Scientist: How does an antibody grip a surface that mixes greasy side chains, charges and exposed backbone? Our target is a bacterial catechol 2,3-dioxygenase-like lactoylglutathione lyase family enzyme.

Its sequence is: MAAIRYIVNDVGEAVSFYTTHLGFALEQQFGPAMAILTREDLTLWVAGPLASAYRAMPDGRQPAPGGWNRIVLEVRSDLAALVSALREKEVRFRNDIVEGPGGRQILCEDPSGNAIELFEAKQA

The starting antibody Fv is: VH: QVQLVQSGAEVKKPGASVKVSCKASGYDILFGHMHWVRQAPGQGLEWMGYIHPLWGVTKYAQNFQDRVTMTRDTSISTAYMELSRLRSDDTAVYYCARPKEDLNPQDLDYWGQGTTVTVSS VL: DIVMSQSPSSLSASVGDRVTITCKSSQSYNPFYPQGIRVAWYQQKPGKSPKLLIYWTSNLYSGVPDRFSGSGSGTDFTLTISSLQPEDFATYYCQQQNSRVTFGQGTKLEIK

Predicted starting complex, target first:
């Protein structure tokens, strides 16, 4: 099994965000250090400041949330309505809906600033 | 005030299906998980699974995996649980329940009143 | 799945008594992710829906009287009622709070 790891500022806050707003299930939580979340075939590890994954690299670089690599959640209908619902819950977005040849997409953030893409495939 | 109001009692024959509804008011049904829990007469609580109403994502208890379907209609703030291929030991009270948004997703803060399903020949 | 075993299955007590109900998990320790199991406690009266009393082993839910308390670690968890009131006669359930929820069999608390 493969998993994605996100660095988060607070594990409890991340668990609440991913389960409440993005439909993840909590599989297991290890106190404030980390949690394992699942959604369909996706496994996400969230790691906070007490986790070993948060430790600085030997060269001094500090793991941190953010960046542009992201999980992609497919939206099966009405991306605009979903985005509206999430905005009402004060979920942060990096941009507005973008049209592309494969469909529509937008980037939102978890509370720590990690990217999540919401993608609606073009229909025939 | 958060309320979960369930559909009325049902009497079914073995082999049939039942679909129980749970209408939410006083909160936004879209967010958080809706759980389903049943209780056979004189027995304890048995978790059946959950659905996330916004995304439609589900997780089912292993012993219900092949017989239960959880759905929702967010336009009327209602979640559904359908149990197929009913047996007499499916006679139970069926509850919907959900966490508060700011608590753990398995803290079942709000409960419906229950729906009695009787399965008899 | 984690099995939750409650004891006793029933209990008779008088108003004013101190009552302790126990719940034991069958959790197989995961050597790669050691964790404490989290437990919630529910109260249910005949013909009524369950009500949450305690979450995350020891946290009192909003509006629950402080005569209720929860404790435990590892595989052993307890619910304590320090001085029983007439409204406390009910059935009590523990619940482990992993992704797949599991309930104990229940403990019926009756008037002596």
């Amino acid at each position: 099994m493969a998993a994605i790891r996100y660095i988060v500022n607070d594990v409890g806050e991340a668990v609440s965000f991913y389960t409440t707003h993005l439909g993840f299930a909590l599989e297991q939580q290890f106190g404030p250090a980390m949690a394992i979340l699942t959604r369909e075939d996706l496994t996400l590890w969230v790691a906070g400041p007490l986790a070993s994954a948060y430790r600085a690299m030997p060269d001094g670089r500090q793991p941190a949330p953010g960046g542009w690599n992201r999980i992609v959640l497919e939206v099966r209908s009405d991306l605009a309505a979903l985005v509206s619902a999430l905005r009402e819950k004060e979920v942060r977005f990096r941009n507005d809906i973008v049209e592309g040849p494969g469909g529509r997409q937008i980037l939102c953030e978890d509370p720590s600033g990690n990217a999540i893409e919401l993608f609606e495939a073009k229909q025939a | 005030q958060v309320q979960l109001v369930q559909s009325g009692a049902e009497v079914k024959k073995p082999g049939a299906s039942v679909k129980v509804s749970c209408k939410a008011s006083g909160y936004d049904i879209l967010f958080g998980h809706m759980h389903w829990v049943r209780q056979a007469p004189g027995q304890g609580l048995e978790w059946m699974g959950y659905i996330h109403p916004l995304w439609g994502v589900t997780k089912y208890a292993q012993n219900f995996q092949d017989r239960v379907t959880m759905t929702r209609d967010t336009s009327i703030s209602t979640a559904y649980m359908e149990l197929s291929r009913l047996r007499s030991d499916d006679t139970a009270v069926y509850y919907c329940a959900r966490p508060k948004e700011d608590l753990n997703p398995q803290d079942l803060d709000y409960w419906g009143q229950g729906t009695t399903v009787t399965v008899s020949s | 799945d984690i099995v939750m075993s409650q004891s006793p299955s029933s209990l008779s007590a008088s108003v004013g008594d101190r009552v302790t109900i126990t719940c034991k998990s069958s959790q197989s320790y995961n050597p790669f992710y050691p964790q404490g199991i989290r437990v919630a406690w529910y109260q249910q009266k005949p013909g009524k829906s369950p009500k949450l009393l305690i979450y995350w082993t020891s946290n009192l839910y909003s509006g629950v009287p402080d005569r209720f308390s929860g404790s435990g670690s590892g595989t052993d968890f307890t619910l304590t009622i320090s001085s029983l009131q007439p409204e406390d006669f009910a059935t009590y359930y523990c619940q482990q709070q992993n992704s797949r929820v599991t309930f104990g069999q229940g403990t019926k608390l009756e008037i002596k």

Colleague: It has to cover nonpolar surface while giving buried polar groups a partner. The structures and binding effects here, however plausible, are computed rather than measured. Numbering runs sequentially along each chain; antibody residues carry VH or VL, and all others are the target's. Each design is built on and compared with the best so far, the reference.

Scientist: What does VH Trp55Tyr + VH Val57Ser do in CDR-H2?

Colleague: It is predicted to diminish binding greatly. VH Trp55 hydrogen-bonds to the His21 backbone and nestles among Leu22, Arg39, Leu73, Val75, Leu82 and Leu118, while VH Val57 meets Arg39. The mutant cannot be placed reliably. Lost hydrophobic bulk is a likely cause, though the mutations are not separated here.

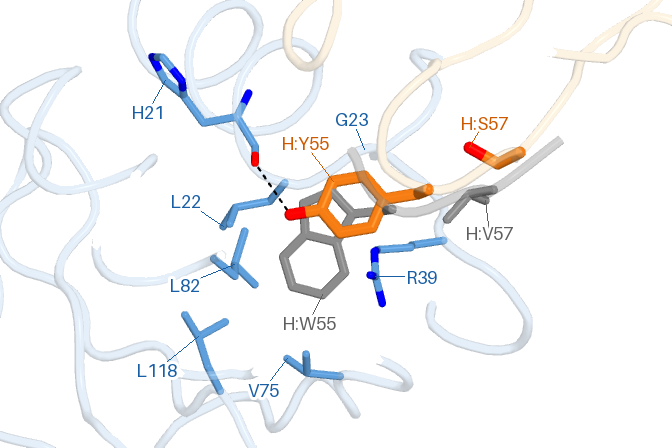
VH Trp55Tyr + VH Val57Ser near His21, Arg39 and Leu82, with old side chains gray, new ones orange and target residues blue. These views use one predicted model apiece and draw its polar contacts as dashes; a bond that most other predictions lack is treated as absent in the text.

Scientist: And VL Ser99Thr, in CDR-L3?

Colleague: Predicted binding is about the same, so the reference stays. VL Ser99 pairs backbone to backbone with Leu26 and rests against Glu27. Threonine instead hydrogen-bonds to Glu27, apparently an even trade.

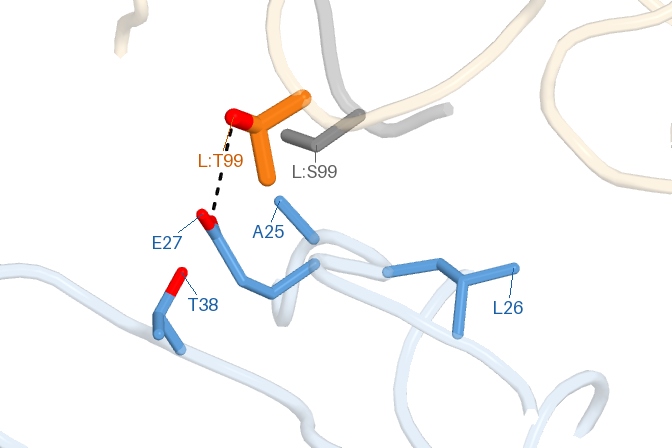
VL Ser99Thr beside Leu26 and Glu27.

Scientist: What about VH Asp28Glu + VL Tyr33Met, in CDR-H1 and CDR-L1?

Colleague: The modelled interaction holds level. VH Asp28 lies against Lys89, which the longer glutamate only grazes. Methionine keeps the tyrosine's contact with Phe30, suggesting that a flexible nonpolar chain can substitute for the ring.

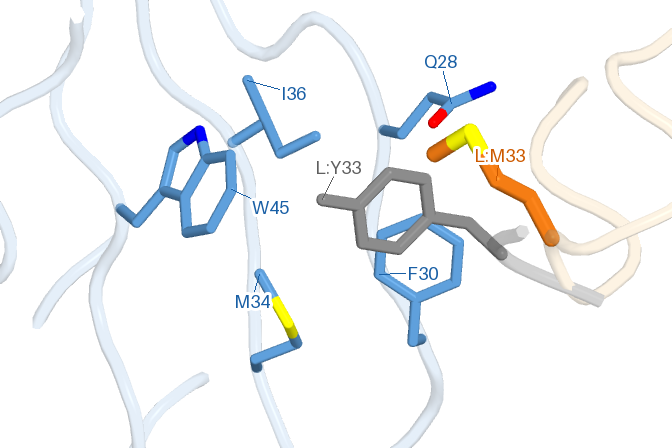
VL Tyr33Met with Gln28, Phe30 and Ile36.

Scientist: How does VH Phe31Lys fare in CDR-H1?

Colleague: It is less likely to bind, by the model. The phenyl ring touches Thr20, His21, Ala85, Leu86 and Lys89, bridging two helices. Lysine keeps only Thr20 and Lys89, bringing like charges together. A new hydrogen bond from VH Gln106 to the Leu26 backbone apparently cannot compensate.

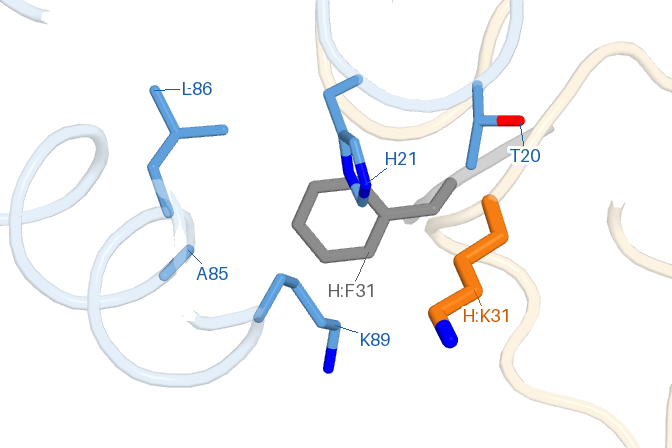
VH Phe31Lys with Thr20, Ala85, Leu86 and Lys89.

Scientist: And VH Trp55Leu alone?

Colleague: The modelled interaction gets much weaker, and no dependable arrangement emerges. Leucine is hydrophobic, but it is smaller and lacks the indole's hydrogen-bond donor for the His21 backbone. This pocket seems to need more than greasiness.

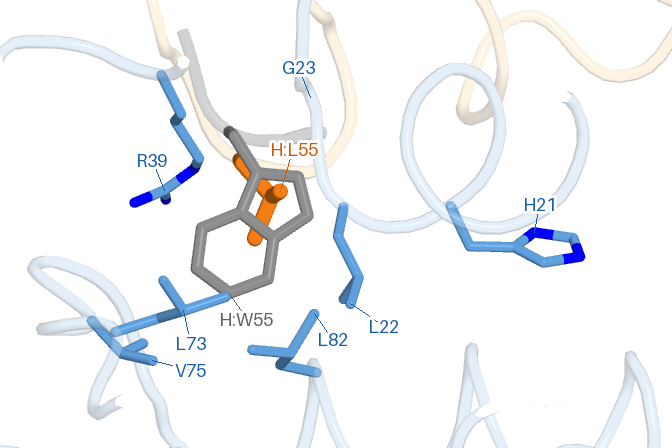
VH Trp55Leu among His21, Leu22, Leu73 and Val75.

Scientist: What follows from VH Gly32Gln + VH His33Phe, in CDR-H1?

Colleague: Expected binding hardly moves. Glutamine loses glycine's backbone hydrogen bond to Thr20, and VH Asp28 leaves Lys89. Phenylalanine exchanges histidine's Thr19 contact for Gly23 and Phe24, which may offset those losses.

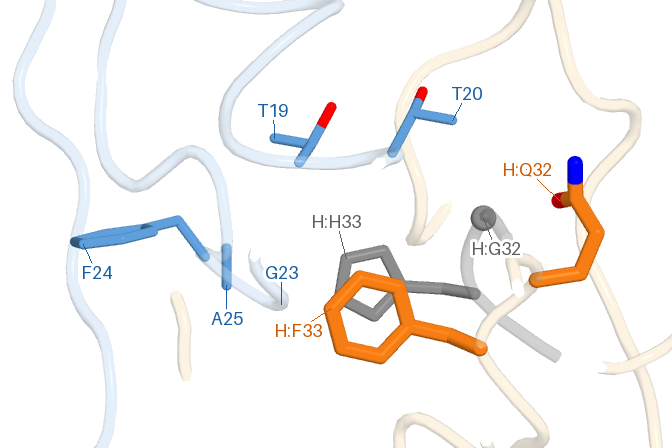
VH Gly32Gln + VH His33Phe near Thr19, Thr20, Gly23 and Phe24.

Scientist: And VH Phe31Arg + VH His33Gln?

Colleague: That design is far less likely to bind, by the model. With no trustworthy placement, its contacts are unknown. Replacing the helix-bridging ring with a positive charge near Lys89 plausibly hurts, as with lysine, but replacing the histidine beside Thr19 may contribute.

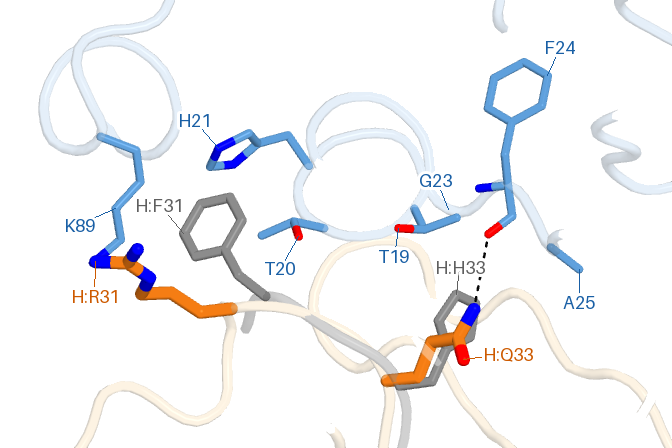
VH Phe31Arg + VH His33Gln near Thr19, His21 and Lys89.

Scientist: What happens with VH His52Thr, in CDR-H2?

Colleague: Predicted binding is essentially unchanged. Histidine hydrogen-bonds to the backbone of Thr19 and Thr20, whereas the shorter threonine retains only the Gly23 contact. VH Val57 now reaches Glu40 and VL Arg38 reaches Leu26, perhaps making up the difference.

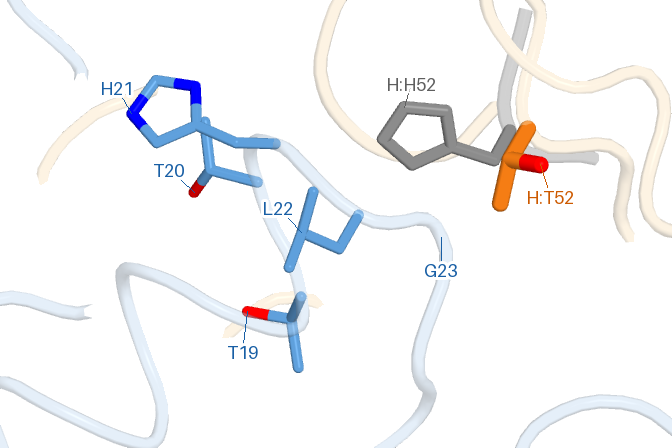
VH His52Thr beside Thr19, Thr20 and Gly23.

Scientist: And VH Leu54Trp + VL Ser99Asn, in CDR-H2 and CDR-L3?

Colleague: The model finds it about equally likely to bind. Tryptophan touches Leu82 just as leucine does, and asparagine only brushes Leu26 and Glu27. VH Phe31 gains Leu82, while VH His52 loses its bond to Thr19. The larger ring finds no additional partner.

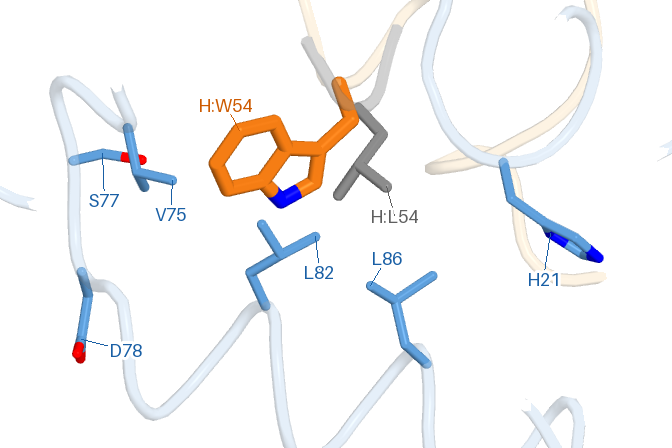
VH Leu54Trp near Val75, Leu82 and Leu86.

Scientist: What about VH Phe31Tyr?

Colleague: It is predicted to diminish binding. Tyrosine keeps Thr20, His21 and Lys89 but loses Ala85 and Leu86, and VH Asp28 slips off Lys89. Lysine forfeits those same nonpolar partners, so this spot probably dislikes a polar tip, even on a ring.

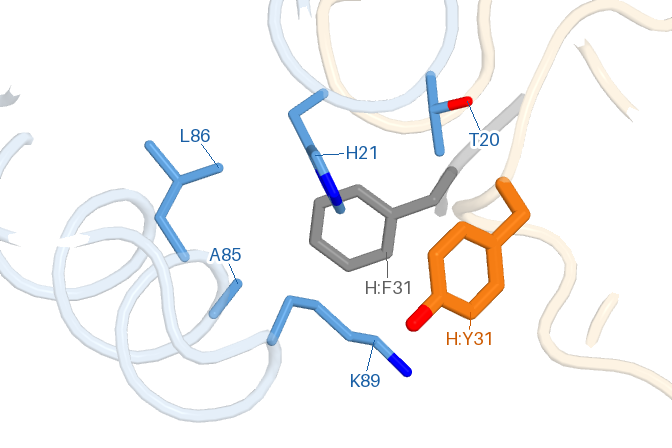
VH Phe31Tyr with His21, Ala85, Leu86 and Lys89.

Scientist: And VL Asn30Tyr + VL Ser99Lys, in CDR-L1 and CDR-L3?

Colleague: The modelled interaction is much the same, leaving the start as the reference. Asparagine skims Gln28, and tyrosine finds no lasting partner. Lysine only glances off Glu27, so nearby opposite charges do not guarantee a salt bridge.

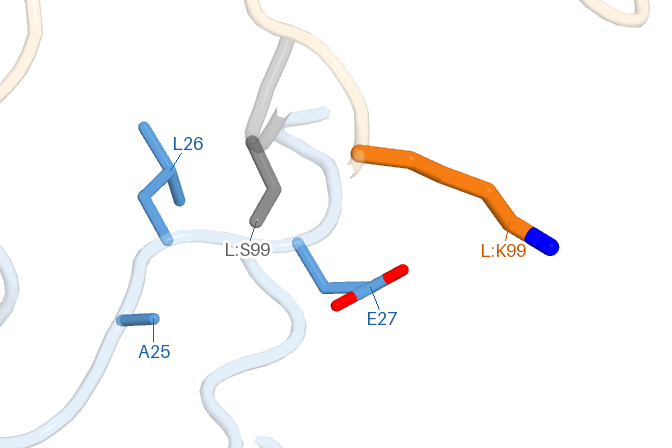
VL Ser99Lys beside Leu26 and Glu27.

Scientist: What does VL Gly36Ile do in CDR-L1?

Colleague: It is predicted to boost binding, and this design becomes the reference. Glycine has no stable contact, whereas isoleucine forms a backbone-to-backbone hydrogen bond with Gln29 and leans against Phe30 and Gly31. Its branched side chain probably buries nonpolar surface while steadying the loop at the strand's edge.

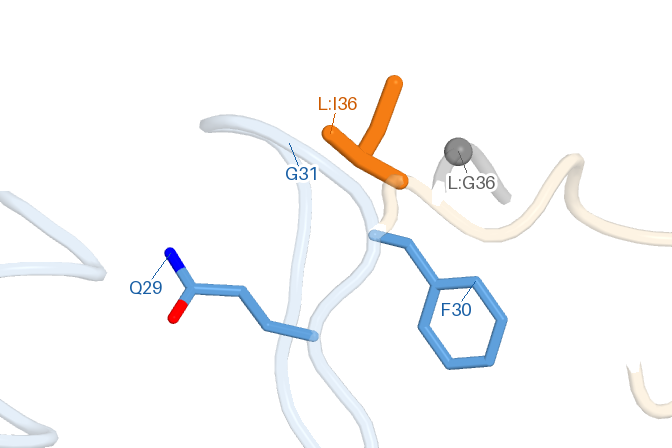
VL Gly36Ile with Gln29, Phe30 and Gly31.

Scientist: And VL Gln35Ile + VL Asn98Arg, in CDR-L1 and CDR-L3?

Colleague: The modelled interaction gets stronger, so both mutations carry forward. VL Asn98 scarcely reaches Leu26 and Glu27, but the longer arginine lies along Glu27, forms a salt bridge with it and hydrogen-bonds to Gln28. VL Ile35 gives up glutamine's Phe30 contact and merely grazes Gln28. Arginine's chemistry suits this polar stretch, though neither mutation's share is isolated.

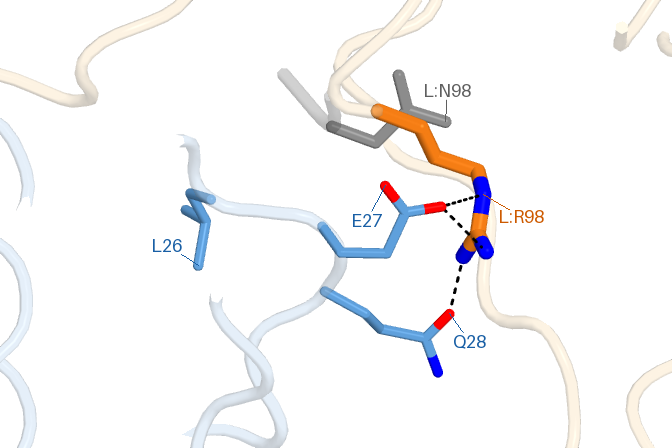
VL Asn98Arg with Leu26, Glu27 and Gln28.

Scientist: How about VL Gln97Phe, in CDR-L3?

Colleague: The design is less likely to bind, by the model. Glutamine brushes Leu26, while phenylalanine has no steady partner. Elsewhere, VH Asp28 leaves Lys89 and approaches the like-charged Glu88, VH Phe31 loses Thr20, and VL Phe32 loses Met1. These shifts may outweigh VL Arg98 settling against Gln28 and VL Ser99 bonding to the Leu26 backbone.

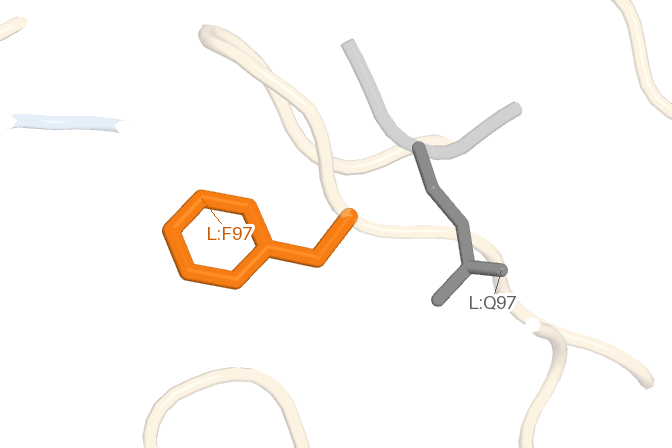
VL Gln97Phe, with no target residue close enough to draw.

Scientist: And VH His33Phe + VL Arg100Ser, in CDR-H1 and CDR-L3?

Colleague: The modelled interaction gets weaker. Phenylalanine keeps Thr19 and Gly23 and adds Phe24 and Ala25, while neither residue at VL 100 steadily touches the target. The contacts do not explain this result.

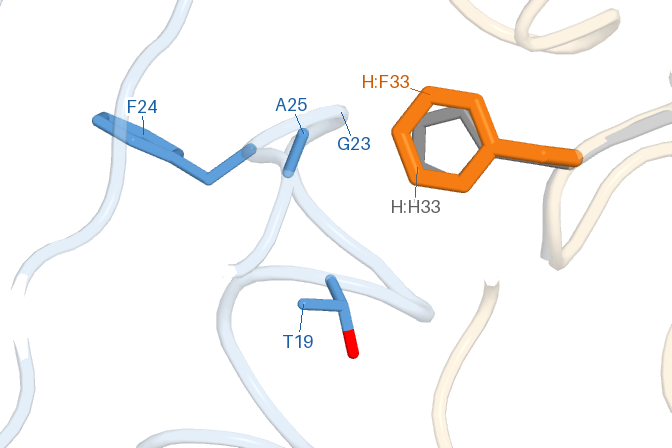
VH His33Phe near Thr19, Gly23, Phe24 and Ala25.

Scientist: What of VH Pro105Asn + VL Phe32Tyr, in CDR-H3 and CDR-L1?

Colleague: Predicted binding stays about level, and neither is kept. Proline rests on Thr19 and Leu26; asparagine instead touches Ala25 and hydrogen-bonds to the Leu26 backbone. Either ring at VL 32 meets Met1, and VL Trp56 gains Leu26. The exchanges appear to balance.

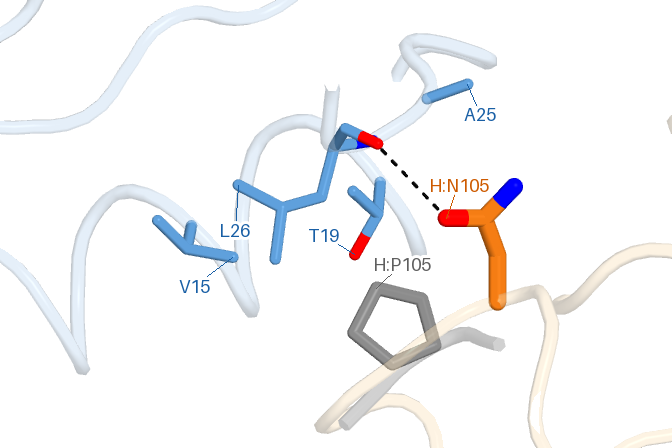
VH Pro105Asn near Thr19, Ala25 and Leu26.

Scientist: And VH Ile29Phe + VL Gln97Asn, in CDR-H1 and CDR-L3?

Colleague: The pair is predicted to boost binding and joins the reference. Neither residue at VH 29 holds the target, and asparagine lacks even glutamine's faint touch on Leu26. VH Phe31 loses its Thr20 contact, and VH Gly32 its backbone bond there. The contacts offer no explanation, although altered loop shape is possible.

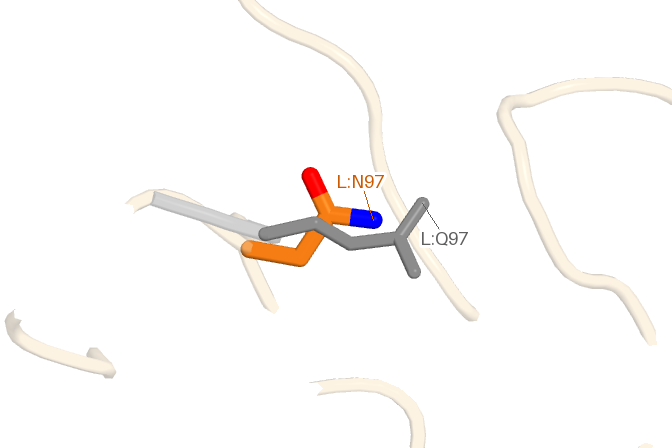
VL Gln97Asn, with no target residue within drawing range.

Scientist: Which design ranks highest overall?

Colleague: The one carrying VH Ile29Phe + VL Gln35Ile + VL Gly36Ile + VL Gln97Asn + VL Asn98Arg, whose modelled interaction is far stronger than the start's.

Its sequence is: VH: QVQLVQSGAEVKKPGASVKVSCKASGYDFLFGHMHWVRQAPGQGLEWMGYIHPLWGVTKYAQNFQDRVTMTRDTSISTAYMELSRLRSDDTAVYYCARPKEDLNPQDLDYWGQGTTVTVSS VL: DIVMSQSPSSLSASVGDRVTITCKSSQSYNPFYPIIIRVAWYQQKPGKSPKLLIYWTSNLYSGVPDRFSGSGSGTDFTLTISSLQPEDFATYYCQQNRSRVTFGQGTKLEIK

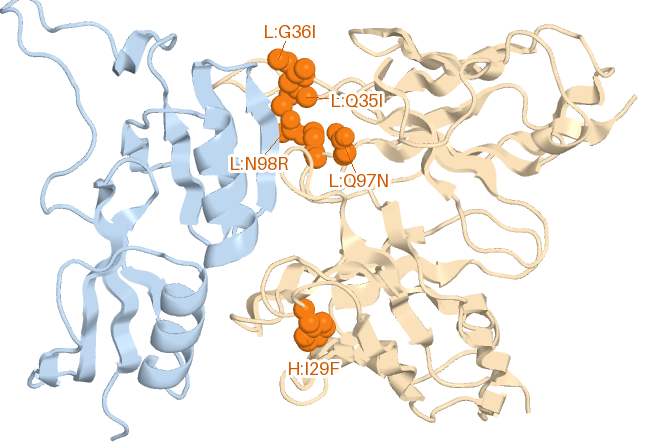
The final complex, with the target pale blue, the binder pale orange and side chains differing from the start as orange spheres.

Scientist: So what does this target want from a binder?

Colleague: The predictions favor two aromatic anchors: tryptophan at VH 55, filling a leucine-rich pocket while bonding to the His21 backbone, and phenylalanine at VH 31, against Ala85 and Leu86. Along the target's strand, they favor isoleucine over glycine at VL 36, beside Phe30. Arginine at VL 98 complements Glu27 and Gln28, though its support comes from a paired mutation, as does that for VL Ile35, VH Phe29 and VL Asn97. VL 99 and VH 52 appear more forgiving. The predictions argue against shrinking VH 55, putting a charge or hydroxyl at VH 31, or placing a bulky ring at VL 97.